The target is a bacterial protein containing the N-terminal domain of a PadR transcription regulator. Its binding site spans a helical surface, neighbouring strands and the loop between those strands.

Target sequence, possibly a single domain of the protein: MKIENTKAQMRKGVLEYCILSILKDGEAYTSDILKTLKDAKMLVVEGTIYPLLTRLKNAGLLSYRWEESSSGPPRKYYELTETGRLFLKELNSTWSDLQKAVNIVTTTTPKK

Starting design, a helical minibinder of 94 residues: GRREHERVLAYLERPMARGGESLIRGMARALRRYLGDSADAPRRFLRAAREFSAHEILDALQYFMEKNPGASQEEILELFLANLERAARARARQ

Predicted structure:
Amino acid sequence: MKIENTKAQMRKGVLEYCILSILKDGEAYTSDILKTLKDAKMLVVEGTIYPLLTRLKNAGLLSYRWEESSSGPPRKYYELTETGRLFLKELNSTWSDLQKAVNIVTTTTPKK
Amino acid sequence: GRREHERVLAYLERPMARGGESLIRGMARALRRYLGDSADAPRRFLRAAREFSAHEILDALQYFMEKNPGASQEEILELFLANLERAARARARQ
């Protein structure tokens, strides 16, 4: 098993949560979402974000609108739906619980 | 119809997942598949695509698919290519 595959699998479990969290404060272009994830080292291959965005949209957690331009191609803005905001609140709690659980397991020293 | 547009996106799924350069090559292959060599479409695309990131290109394709639900795949790809070329010329004048 290659270490980079293991790292990617660890990140994949939370990427959807990260995407929703990026959108909590307002709309974002696809490029803004990509930049945030790449700067945080959560995303290595840009193309892998598109299926995640599609799944979130199909689940009703985000939506998008088009911005047309005379000087560039059309751009897509994403935003959270009301359902998406409620879902994100639940994920914040789940993430907090997961962090605590993982920390307990990974730092607990077996007794002699 | 609408399902035909989804076939073009499905065709591009694997190249898209592999990164931006793979998406560009996949799009050139799709243009050859659906438009043939007529009007030199793959070469026109590759020239215009230099001005944009892979996600700008993919979003543009998706826009034309969504705004033209009754159009054939050839019609969608022609509208997309014409728009991308116009946008590339505008960016080059900046």

At the outset, binder helix 4 supplies most of the interface, reaching from target E46 and Y50 to strand residues Y64, W66 and K76. Binder helix 1 also meets Y50, while helix 5 lies beside the target loop running from E68 to P74. All structures and binding effects here are computational predictions, with no experimental measurements behind them. Each mutant is built on the running best and compared with it.

Problem 1. What does A17E, in binder helix 1, do to the starting design?

Solution. It is predicted to be neutral and is not kept. Alanine and glutamate both only graze target V45 and T48, so the added charge appears to find no partner. Binder M16 picks up a contact with target G47, to no evident benefit.

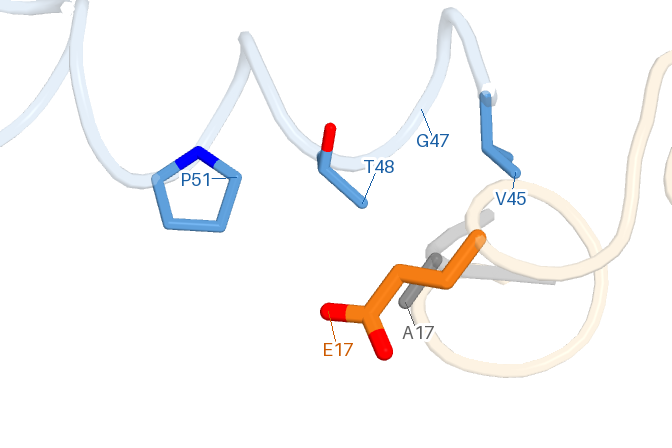
A17E near target V45, G47, T48 and P51, with the old side chain gray, the new one orange and target residues blue. Each close-up shows one of several predicted models, with close polar atoms joined by dashes; the text goes by what most predictions agree on, which may be fewer bonds.

Problem 2. How does Q62W/K67F, which puts two aromatic residues on helix 4, fare?

Solution. This mutant ranks worse. Both rings touch target W66, but the glutamine's hydrogen bonds to target Y50 and K76 disappear, as does the salt bridge from binder D59 to K76. The packing probably fails to repay these polar losses, though neither mutation is tested alone.

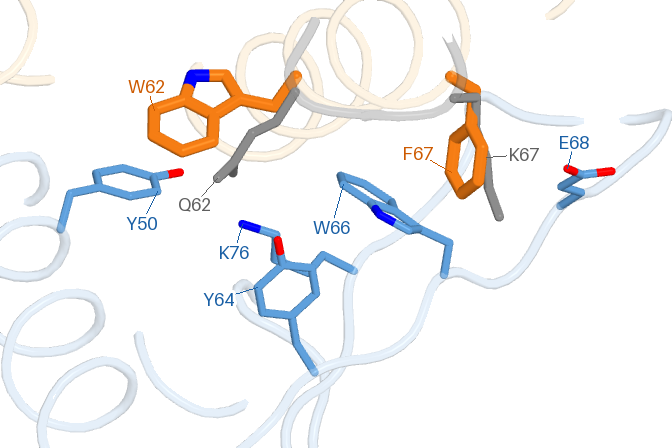
Q62W/K67F with target Y50, Y64, W66, E68 and K76.

Problem 3. What follows from K67Y/N83I, on helices 4 and 5?

Solution. The mutant is predicted to bind far worse. The tyrosine settles against target W66, which the lysine only brushed, while the isoleucine gives up the asparagine's faint contact with target P73 and P74. Binder A90 leaves target S71, and binder M16 gains target P51. These modest changes do not explain so large a drop.

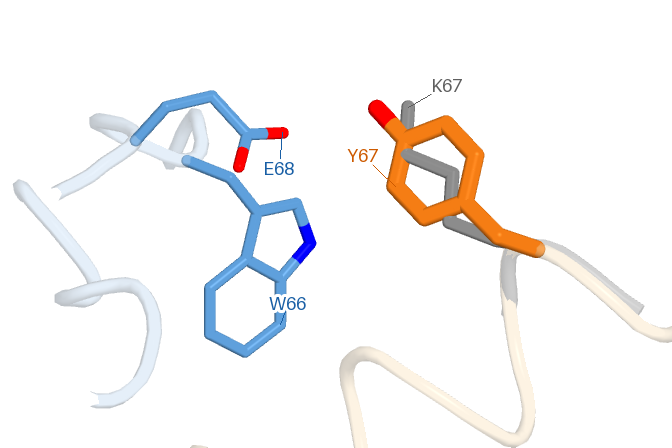
K67Y beside target W66 and E68.

Problem 4. L58S puts a small polar residue on helix 4. Does the ranking move?

Solution. It stays about level, and the running best is unchanged. Serine loses the leucine's contact with target Y50, binder H55 parts from target L34, and binder D59 loses its hydrogen bond to target T30. None of these interactions seems essential here.

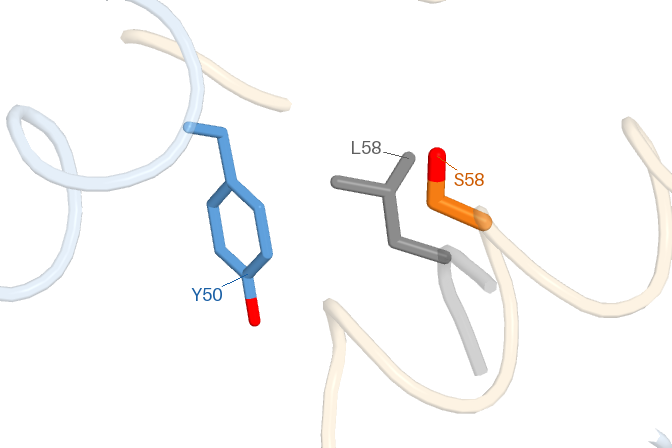
L58S next to target Y50.

Problem 5. What is the effect of E56R/A87R, which adds arginines to helices 4 and 5?

Solution. The pair is predicted to be deleterious. Binder R56 gains loop contacts and a hydrogen bond to the backbone of target P73, and binder R87 reaches target S70 and P73 as well as G72. However, R56 sits near the likewise positive target R75, and binder A90 loses target S71. Repulsion may outweigh the added contact, but the mutations' effects cannot be separated.

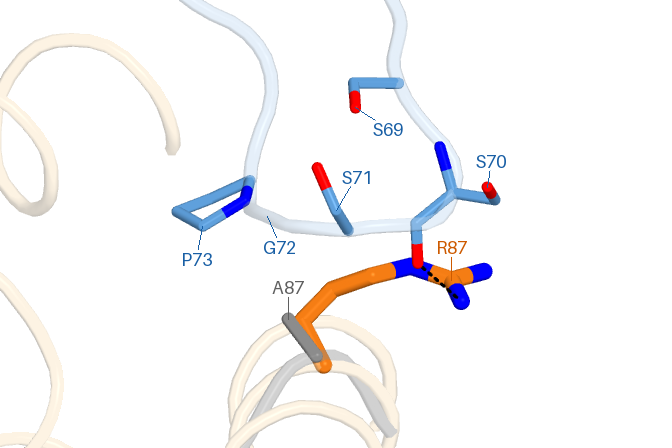
A87R along the target loop from S69 to P73.

Problem 6. How does E66Y, on helix 4, compare with the running best?

Solution. It ranks far worse. The glutamate lies against target Y64 and W66 and forms hydrogen bonds with both, whereas tyrosine retains only packing against W66. These target rings apparently favor a carboxylate that can accept bonds from their OH and NH groups.

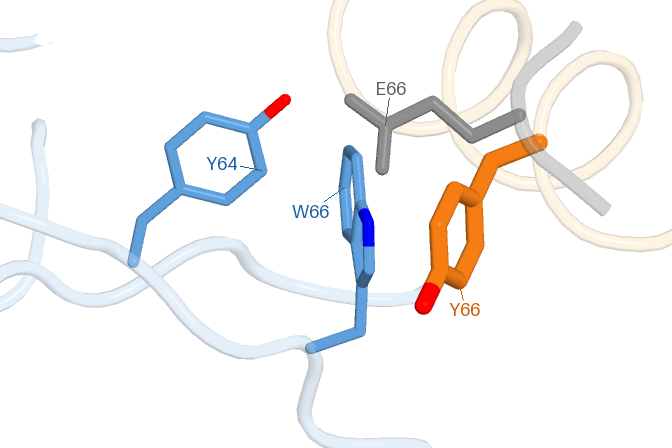
E66Y facing target Y64 and W66.

Problem 7. What does A87T, a modest enlargement on helix 5, change?

Solution. Predicted binding is about the same, so alanine stays. Threonine touches target S71 in addition to G72, but binder A90 loses its own contact with S71, perhaps making an even trade.

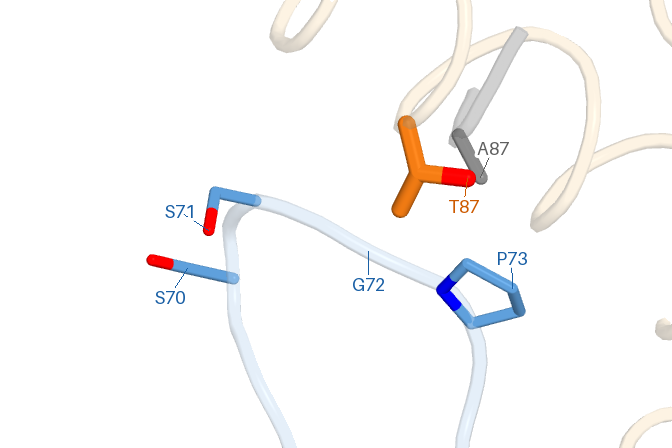
A87T with target S70, S71, G72 and P73.

Problem 8. What happens when helix 4 carries A60S/Y63E?

Solution. The mutant ranks far worse, and it cannot be placed reliably on the target, so its contacts are unknown. Beforehand, binder Y63 rests against target W66, E68 and P74 and hydrogen-bonds to E68, while binder A60 skims P73 and P74. Losing the ring and putting an acid near E68 is a plausible cause, although A60S may contribute.

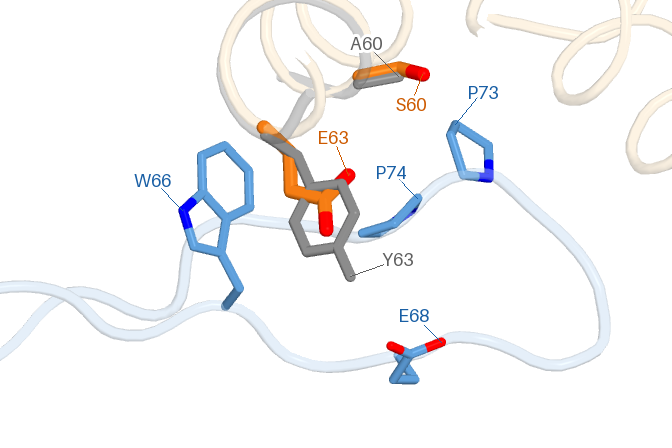
A60S/Y63E with target W66, E68, P73 and P74.

Problem 9. D59L exchanges an acid on helix 4 for a hydrophobic residue of similar shape. What results?

Solution. The design is predicted to bind worse. Leucine still contacts target W66 and K76, but forms neither the salt bridge to K76 nor the hydrogen bond to target T30. Since L58S loses that hydrogen bond without apparent cost, the salt bridge is the likelier explanation.

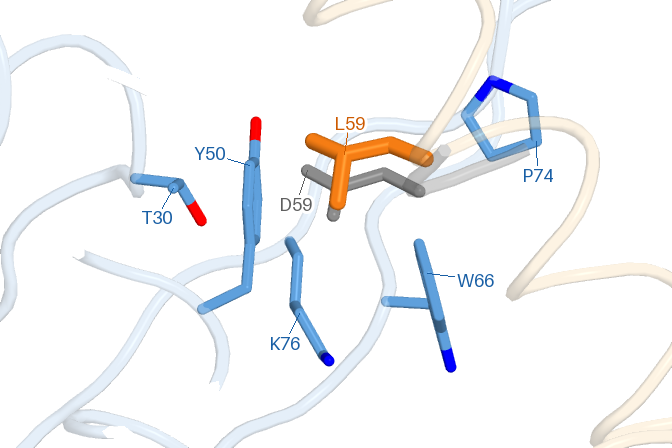
D59L among target T30, Y50, W66, P74 and K76.

Problem 10. Where does A28R, in helix 2, rank?

Solution. It ranks alongside the running best and is not adopted. Neither side chain makes lasting contact with the target, which probably accounts for the indifference.

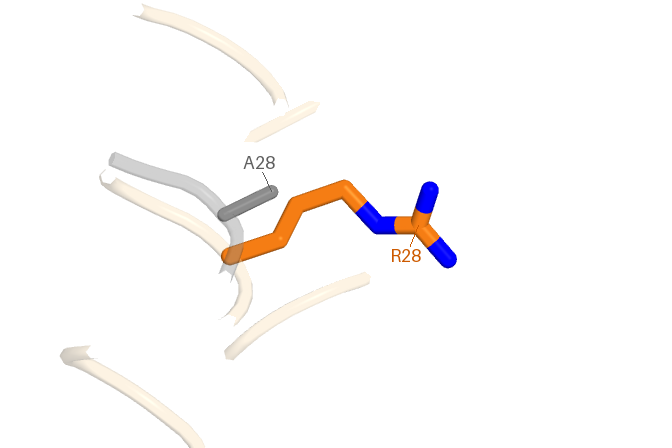
A28R, with no target residue near enough to show.

Problem 11. How does the design respond to A87F on helix 5?

Solution. It is predicted to bind better and becomes the running best. Where alanine meets only target G72, phenylalanine spreads across S71, G72, P73 and P74. Binder R86 also gains a hydrogen bond to the backbone of target S70, and binder M16 touches target G47. A broad ring plausibly suits this glycine and proline surface, covering more than threonine can.

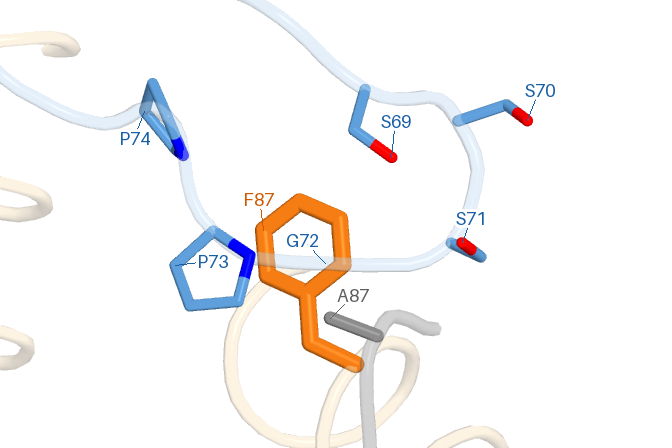
A87F along the target loop from S69 to P74.

Problem 12. With F87 in place, what does G19M/E66F do in a binder loop and helix 4?

Solution. It is predicted to be strongly deleterious. Methionine loses the glycine's slight contact with target V45. Phenylalanine touches target W66 but forfeits the glutamate's hydrogen bonds to Y64 and W66, and binder Q62 also loses a bond to Y64. The resemblance to E66Y points to position 66, without clearing G19M.

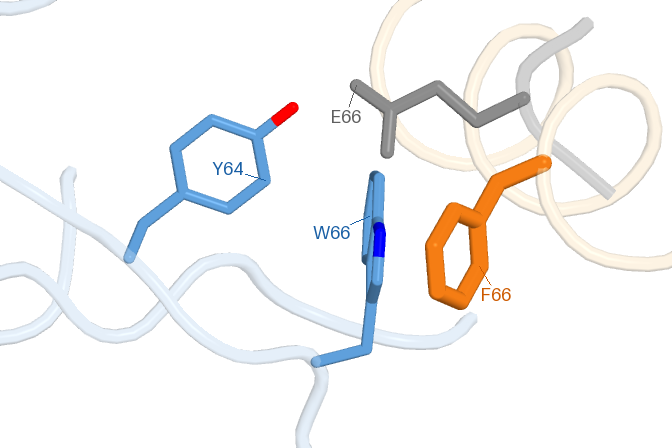
E66F facing target Y64 and W66.

Problem 13. G20S/S53R alters helix 2 and the loop before helix 4. How does it fare?

Solution. The pair is predicted to be beneficial and joins A87F in the running best. Unlike the serine it replaces, binder R53 reaches target E46 and forms a salt bridge. The backbone of binder A54 now hydrogen-bonds to E46, and binder H55 to target Y29, although H55 loses target L34 and binder M16 loses target G47. Position 20 has no stable target contact before or after, so the arginine is the likelier contributor, but no mutant isolates it.

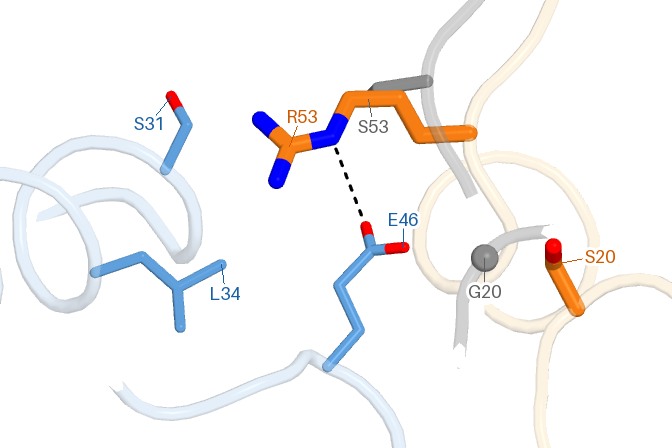
G20S/S53R, shown with target S31, L34 and E46.

Problem 14. What comes of adding R32Q/E51Y, in helices 2 and 3?

Solution. The mutant ranks worse. Neither position engages the target in either design, yet binder D59 loses contact with target Y50, and binder F87 with target P74. An indirect effect on the binder's helices is possible, but the contacts leave the cause open.

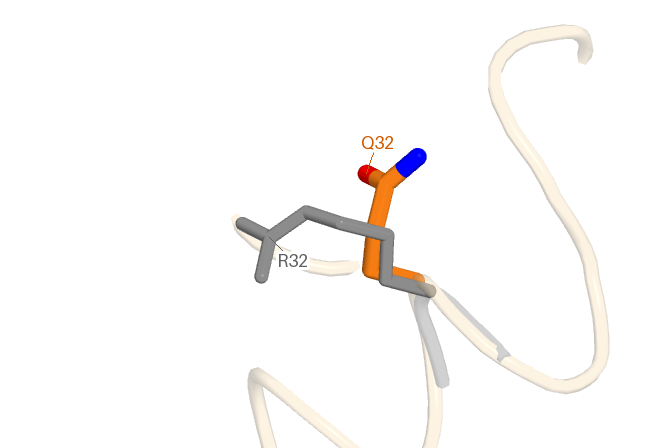
R32Q, with the old binder laid onto the new pose and no target residue close enough to draw.

Problem 15. What does R53L/A54L do where the binder loop enters helix 4?

Solution. This mutant is predicted to bind far worse. The salt bridge and backbone hydrogen bond to target E46 both vanish, and the binder shifts. On helix 1, E13 loses its hydrogen bond to target T54, and M16 leaves target E46 and Y50. The polar grip on E46 may therefore help position the whole binder, though either leucine could be responsible.

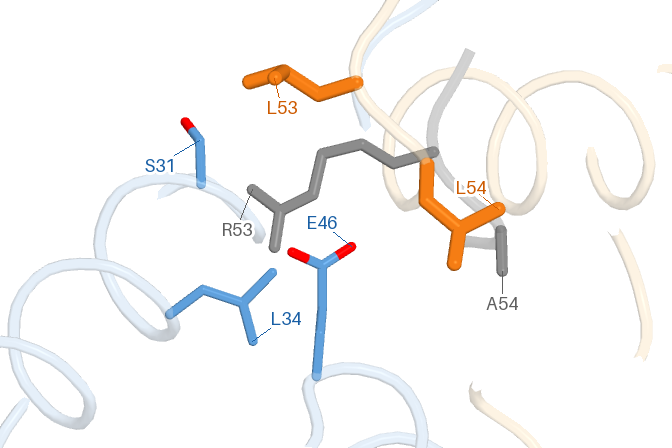
R53L/A54L near target S31, L34 and E46.

Problem 16. How does M16L, in helix 1, compare?

Solution. It is predicted to be neutral, and methionine is retained. Leucine preserves the contacts with target E46 and Y50 and adds G47, suggesting that either hydrophobic side chain serves.

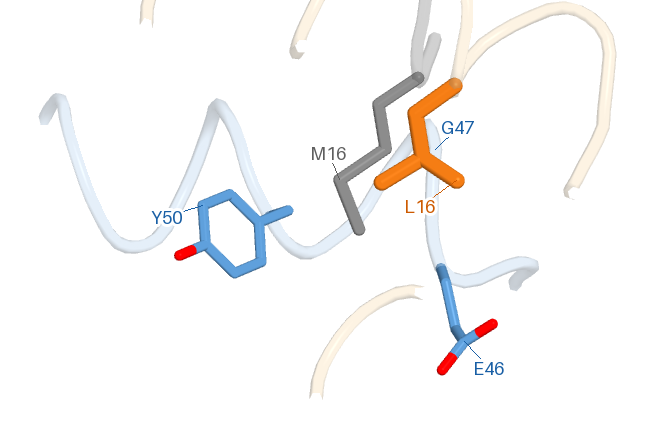
M16L beside target E46, G47 and Y50.

The best design overall is G20S/S53R/A87F, which ranks far better than the start and has a confidently predicted interface.

Its sequence: GRREHERVLAYLERPMARGSESLIRGMARALRRYLGDSADAPRRFLRAAREFRAHEILDALQYFMEKNPGASQEEILELFLANLERFARARARQ

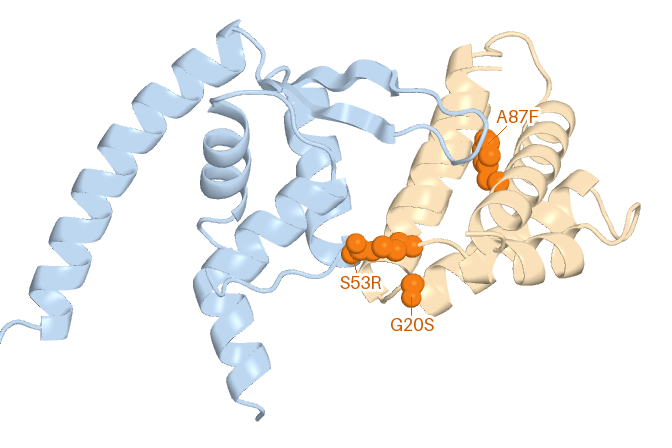
The whole final complex, with the target pale blue, the binder pale orange and side chains that differ from the start as orange spheres.

Against this target, the predictions favor a helix that supplies specific polar partners to the strands. Binder D59 pairs with target K76, Q62 hydrogen-bonds to target Y64 and K76, and E66 accepts hydrogen bonds from target Y64 and W66. Binder Y63 adds a ring against target W66 and P74 and a hydroxyl for E68. On the flanks, the predictions favor an aromatic residue at binder position 87 over the target's glycine and proline loop, and probably a positive residue at 53, with alanine at 54, to hold target E46. Binder position 16 accepts methionine or leucine, while 17, 28 and 58 tolerate the substitutions tried.

The main thing to avoid is trading the interface's hydrogen bonds and salt bridges for hydrophobic bulk, especially at binder position 66. Placing like charges near target E68 or R75 also looks unfavorable, although that inference rests on paired mutations.